The binder covers a mostly helical surface of a DUF2750 domain-containing protein from Thalassospira. The target's C-terminal helix and a shorter helical stretch, with a neighboring loop and strand, present a mix of nonpolar and charged side chains.

Target sequence: MANETQGDTRYADFIREVAEWEGVWALYHNGWLLQTTETGQKYCPIFAMRDEAKSFEASIQSDHVPTAITLVELMESLMVQWRAEDIMAGICPTPAKPAIVVSLDQVSSDLMAALKDVMAERLGKQS

Starting minibinder, 87 residues: SKEEEEFQKKRLYTKKEVLAEIVQDFINKDEVSKEAKKEFRKIKKDAEKAENFEADKKSEKAFVEVLKKYGLVGLLEEYAKEHSGKN

The two are predicted to dock like this:
């Protein structure tokens, strides 16, 4: 619990990387892979990079395939469905570390802010 | 490849939303004249209608051109510096 904020940069790295390429990776096989915390909260693992998704899938030995999702598909389609089904975002689990489970509102807000930062920087360089 | 082109088209929609929010931030600034705000509102409306990669780039260019027209490049540089420290 406290260790997550002291040495774990996965969430911040995820937000930065995703805002730059404007997509996420998730795991698909006849539906998106879902997992559950020990307290019963459902979440969907999502990753900034394909290799992260592939490494995680290998560790759980599922039939799921890393699949790229644009941010528009994520925010306008999947998150709408996830909200209706009480599914949260599970950021970047690894074979050694559990997913960082966050609310959809938090992830959406952080991604939009990061996207604005990226564009403002580009526009500033054009001036 | 065709898969890359389709992915890039979908990303275009995401960029339109972000540009529209930046333009709205400028519309809300007291430093921006009524005349400039009117042109920014047109840019925001046109950006929301963009259907391809070239239209997205055109909207960004139009925004910068209006900023130059009204002497607001310094305001854009200040806006960008507020965000550049995040690296």
């Amino acid at each position: 619990m406290a260790n997550e904020t002291q040495g774990d940069t996965r969430y911040a790295d995820f937000i930065r990387e995703v805002a730059e390429w404007e997509g996420v990776w998730a795991l698909y096989h006849n539906g998106w892979l879902l997992q559950t915390t020990e307290t019963g909260q459902k979440y969907c693992p999502i990753f900034a990079m394909r290799d992260e998704a592939k490494s995680f899938e290998a560790s759980i030995q599922s039939d799921h395939v890393p699949t790229a999702i644009t941010l528009v598909e994520l925010m306008e389609s999947l998150m709408v469905q996830w909200r209706a089904e009480d599914i949260m975002a599970g950021i970047c689990p690894t074979p050694a570390k559990p997913a960082i489970v966050v609310s959809l509102d938090q992830v959406s807000s952080d991604l939009m802010a990061a996207l604005k930062d990226v564009m403002a920087e580009r526009l500033g360089k054009q001036s | 490849s065709k898969e890359e082109e389709e992915f890039q088209k979908k990303r275009l929609y995401t960029k339109k939303e972000v540009l529209a929010e930046i333009v709205q931030d400028f519309i809300n600034k007291d430093e921006v004249s009524k005349e400039a705000k009117k042109e920014f509102r047109k840019i925001k409306k046109d950006a929301e209608k963009a259907e391809n990669f070239e239209a997205d780039k055109k909207s960004e260019k139009a925004f910068v051109e209006v900023l130059k027209k009204y002497g607001l490049v310094g305001l854009l540089e200040e806006y960008a510096k507020e965000h550049s420290g995040k690296n």

All structures and binding changes here are computational predictions, with no measurement behind them. Each step mutates the working design, the best binder so far, and is compared with it.

Problem: What does I22W, in the binder's first helix, do?

Solution: Predicted binding is weaker. Binder I22 rests against target M119, a natural pairing of nonpolar side chains. Tryptophan may be too bulky here, but the model cannot place this variant reliably, so that is only a guess. I22 stays.

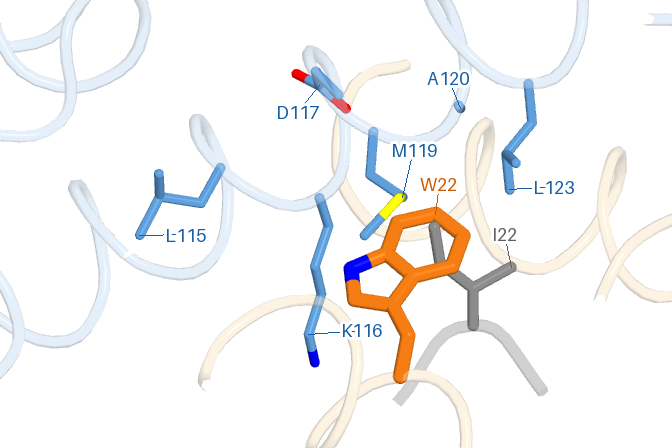
Binder mutation I22W, with the old side chain gray, the new one orange, and target residues including K116, M119 and A120 blue. Only one of the repeated predictions is pictured each time, with dashes for its possible hydrogen bonds; the discussion ignores those that don't recur across predictions.

Problem: How does K15H, also in helix 1, fare?

Solution: It comes out about level. Binder K15 lies against target E22 and near the like charge of target R122. Histidine avoids that repulsion and hydrogen bonds to E22, but perhaps gives up some attraction to the acid in return. Lysine is retained.

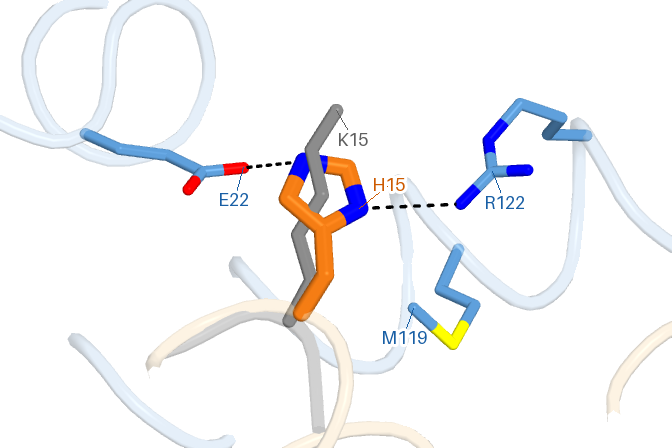
K15H with target E22, M119 and R122.

Problem: What follows when F7M replaces a ring in helix 1 with a flexible chain?

Solution: The prediction hardly moves. Methionine touches the same target residues as phenylalanine: W21, G23, A68, I69 and T70. This suggests that nonpolar coverage of the patch matters more than aromaticity. The working design keeps F7.

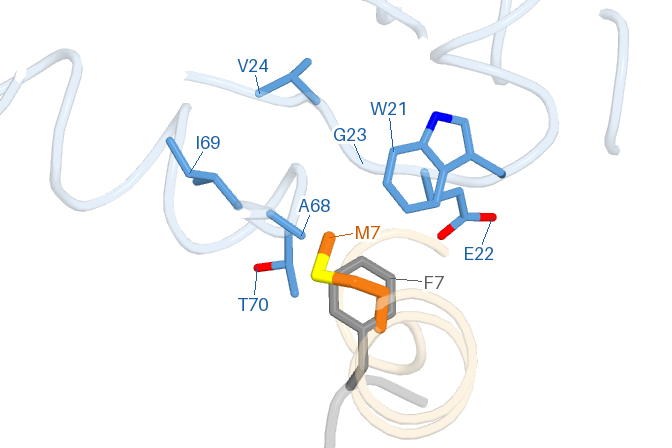
F7M among target residues including W21, A68, I69 and T70.

Problem: R11K exchanges one positive residue for another in helix 1. What is the effect?

Solution: The variant is more likely to bind, by the model, and becomes the working design. Like arginine, lysine hydrogen bonds to the backbone of target W21 and leans on target E22, although the salt bridge to E22 is lost. Elsewhere, binder K15 is no longer close to target R122, and binder L76 meets target A120. K15H produces similar shifts without benefit, so the contacts do not clearly explain the gain.

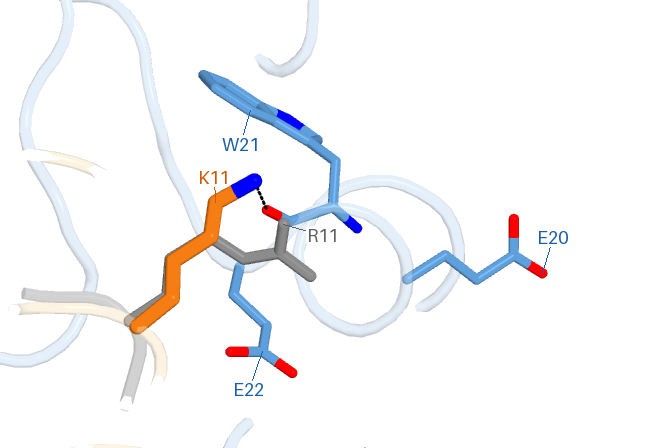
R11K beside target E20, W21 and E22.

Problem: How does the larger ring of Y79W do in helix 4?

Solution: It comes out behind in the prediction. Binder Y79 lies across target K116 and A120, where a broader ring might not fit. No dependable structure of the variant is available to check this, and tyrosine remains.

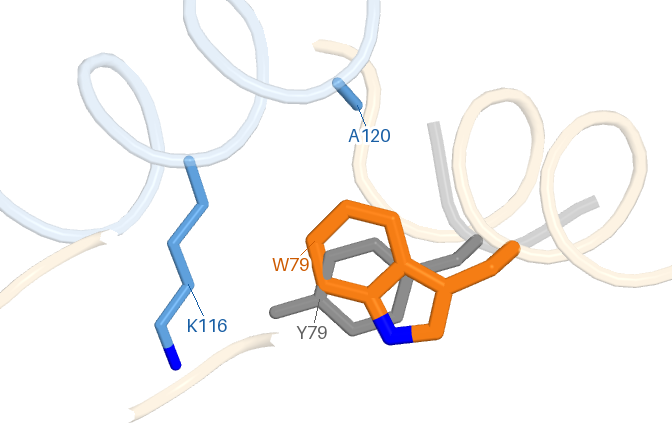
Y79W with target K116 and A120.

Problem: What about H83M, one turn farther along helix 4?

Solution: Predicted binding is much stronger, and the mutation is carried forward. Histidine touches target D117, whereas methionine reaches target K116 as well. A flexible nonpolar chain plausibly fits better against the hydrocarbon parts of these charged residues. Binder K15 also gains a salt bridge with target E22, and binder F7 a contact with target I69.

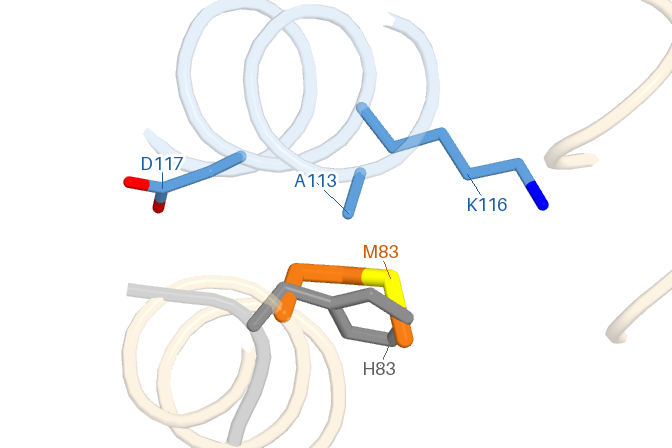
H83M near target A113, K116 and D117.

Problem: E17M removes a negative charge from helix 1. How does the complex respond?

Solution: The mutation is predicted to stabilize it and joins the working design. Binder E17 sits near another acid, target E76, while methionine settles against target M75 and M112. Trading repulsion for nonpolar packing probably outweighs the losses, which include a hydrogen bond from binder Y13 to target E76.

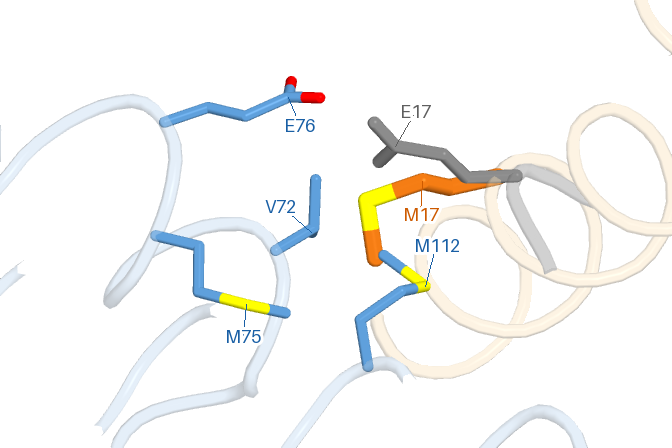
E17M with target V72, M75, E76 and M112.

Problem: What happens with glycine in helix 1, as K15G?

Solution: This is expected to be a far weaker binder, so K15 stays. The lysine by now forms a salt bridge with target E22; glycine loses it and only grazes target M119. Binder T14 also loses its hydrogen bond to the backbone of target V72, and binder M17 leaves target M75. Glycine may loosen the helix, and unlike histidine it has no side chain to offer E22.

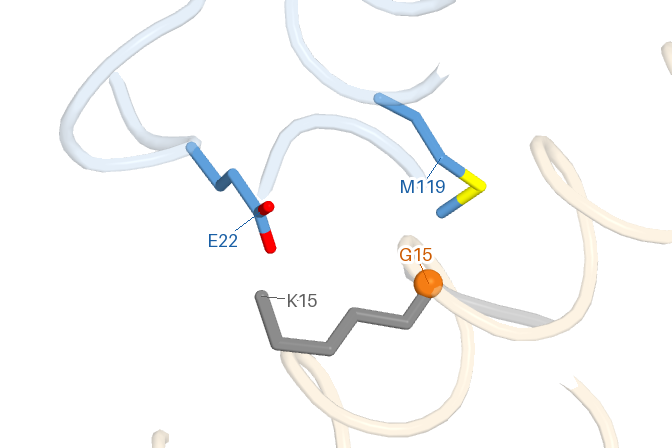
K15G with target E22 and M119.

Problem: How does the pair A20R/D56F, in helices 1 and 3, compare?

Solution: It comes out ahead in the prediction, and both mutations are kept. Neither original residue holds a steady contact with the target. Binder R20 now forms a salt bridge with target E76, and binder F56 just brushes target M119. The bridge is an appealing explanation, but neither mutation is tested alone, so the credit cannot be divided.

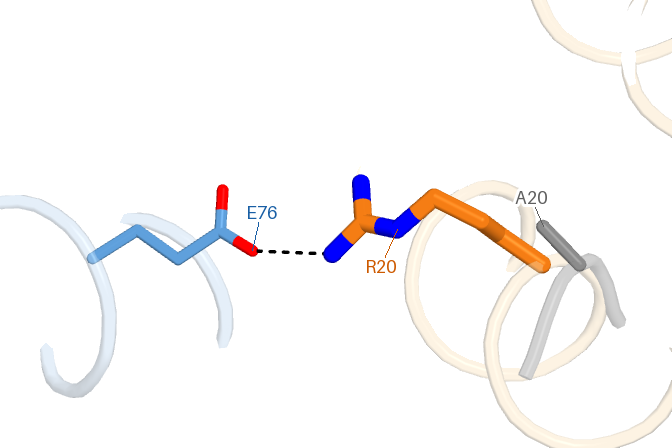
A20R and target E76.

Problem: Does V73T, which adds a hydroxyl in helix 4, change the prediction?

Solution: Not appreciably, and valine stays. Binder V73 touches S127, the target's last residue, while threonine finds no lasting partner. This peripheral contact seems to contribute little.

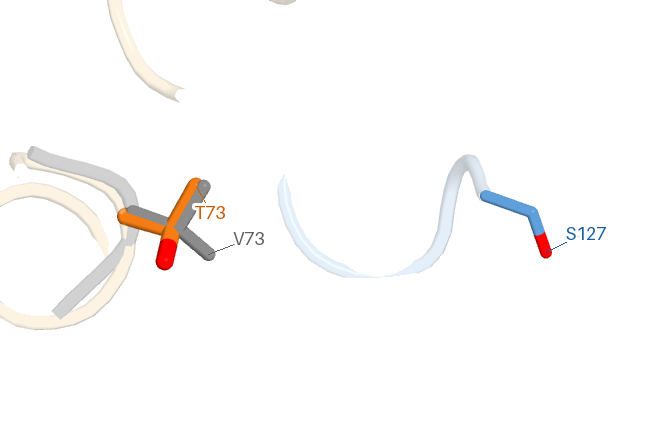
V73T and target S127.

Problem: What comes of T14L, a nonpolar replacement in helix 1?

Solution: The model makes this variant less likely to bind, and it is set aside. Binder T14 hydrogen bonds to the backbone of target L71 and V72. Leucine reaches target L115 but has no hydroxyl for those bonds, and binder F7 loses contact with target W21, G23 and A68. The added packing apparently cannot cover these losses.

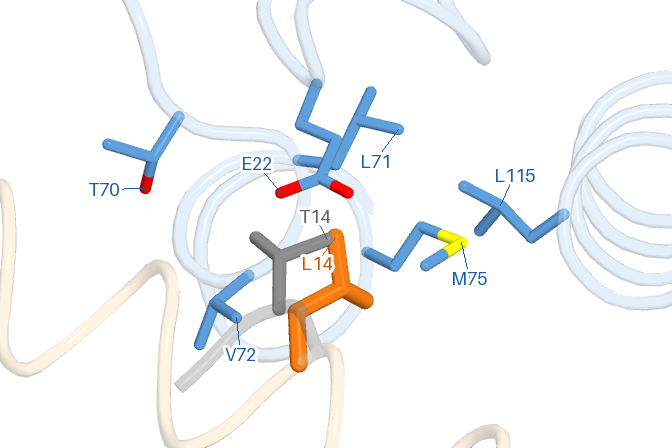
T14L among target residues including E22, L71, V72 and L115.

Problem: How does R20K, a shorter positive side chain in helix 1, perform?

Solution: Predicted binding is essentially unchanged, so R20 remains. Lysine loses the salt bridge with target E76, while binder E21 gains one with target K116. Either one bridge compensates for the other, or the arginine's bridge matters less than it appears to.

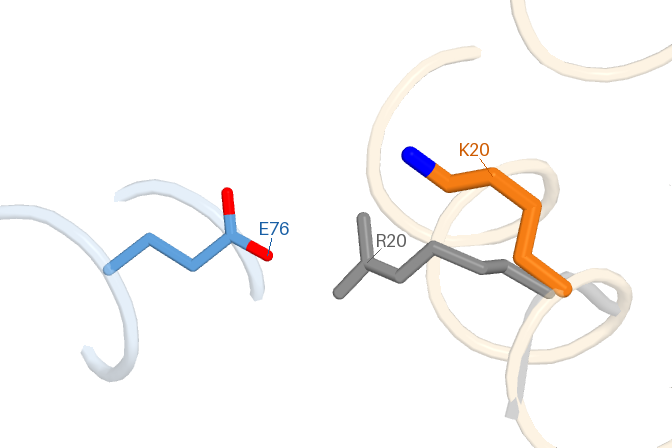
R20K and target E76.

Problem: What does A80L do in helix 4?

Solution: The two designs roughly tie, and alanine is kept. Leucine preserves the contact with target A120 and adds target E121, but binder L76 loses target A120 and binder M83 loses target A113. The gains and losses may simply cancel.

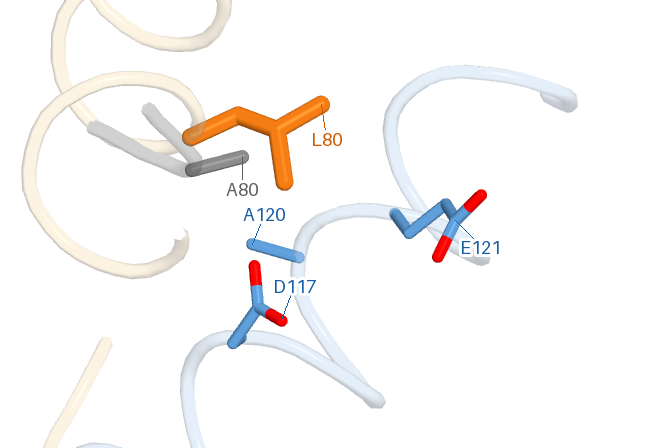
A80L beside target D117, A120 and E121.

Problem: T14F puts an aromatic ring into helix 1. What results?

Solution: It is predicted to destabilize the complex greatly, and T14 stays. The ring meets target L71, V72, M75 and L115, yet the backbone hydrogen bonds vanish and binder F7 again loses much of its patch. Together with T14L, this suggests that the site suits a small hydrogen-bonding residue and that bulk displaces neighboring contacts.

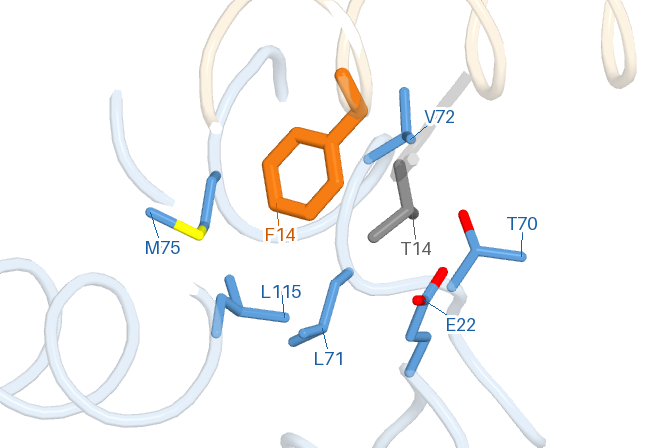
T14F among target residues including L71, V72, M75 and L115.

Problem: Where does F7L/A80V, in helices 1 and 4, land?

Solution: It falls behind in the prediction, and neither mutation is adopted. Binder L7 has no steady hold on the patch that phenylalanine covers, and binder T14 loses its hydrogen bond to target L71. Binder V80 touches target A120 and E121, as leucine does in the neutral A80L. That points toward F7L, whose branched chain may lack the reach of phenylalanine or methionine, though this step does not isolate it.

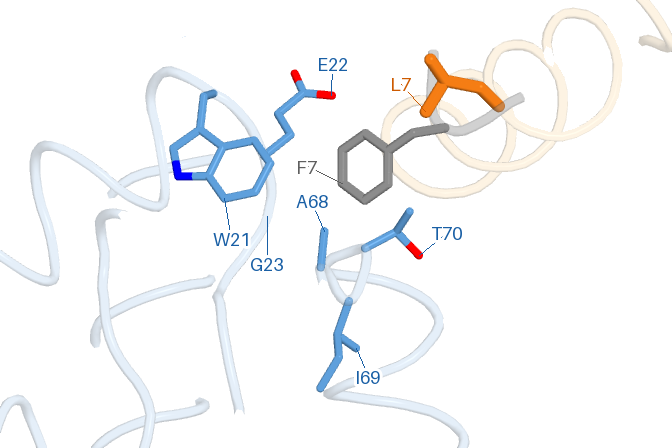
F7L with target residues including W21, G23, A68 and T70.

Problem: What is the effect of V73E, a negative charge in helix 4?

Solution: The variant is about as likely to bind, by the model, and valine is retained. Like threonine, glutamate gives up the contact with target S127, again suggesting a tolerant position.

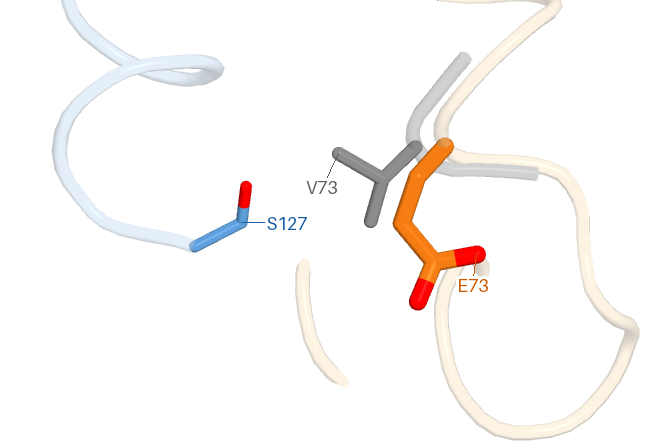
V73E and target S127.

The best design overall carries R11K/E17M/A20R/D56F/H83M. It is expected to be a much stronger binder than the start, and its interface is modelled with confidence.

Final sequence: SKEEEEFQKKKLYTKKMVLREIVQDFINKDEVSKEAKKEFRKIKKDAEKAENFEAFKKSEKAFVEVLKKYGLVGLLEEYAKEMSGKN

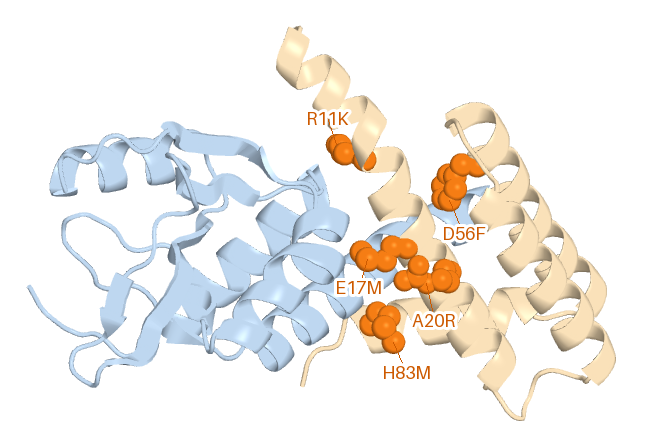
The final complex, with the target pale blue, the binder pale orange, and side chains that differ from the start as orange spheres.

Against this target, the predictions favor an interface carried largely by binder helices 1 and 4. In helix 1, they favor phenylalanine or methionine at position 7 for the patch around target W21 and I69, lysine over arginine at 11, and threonine at 14 to hydrogen bond with the target backbone. Position 15 suits a side chain that can engage target E22, and 17 suits methionine over an acid near target E76. Binder R20 and F56 are supported only as a pair.

Along the target's C-terminal helix, the predictions favor keeping binder I22 against target M119 and binder Y79 against target K116 and A120, with methionine at 83. Binder positions 73 and 80 appear more forgiving. The choices they disfavor are tryptophan at 22 or 79, glycine at 15, bulky nonpolar residues at 14 and, less certainly, leucine at 7.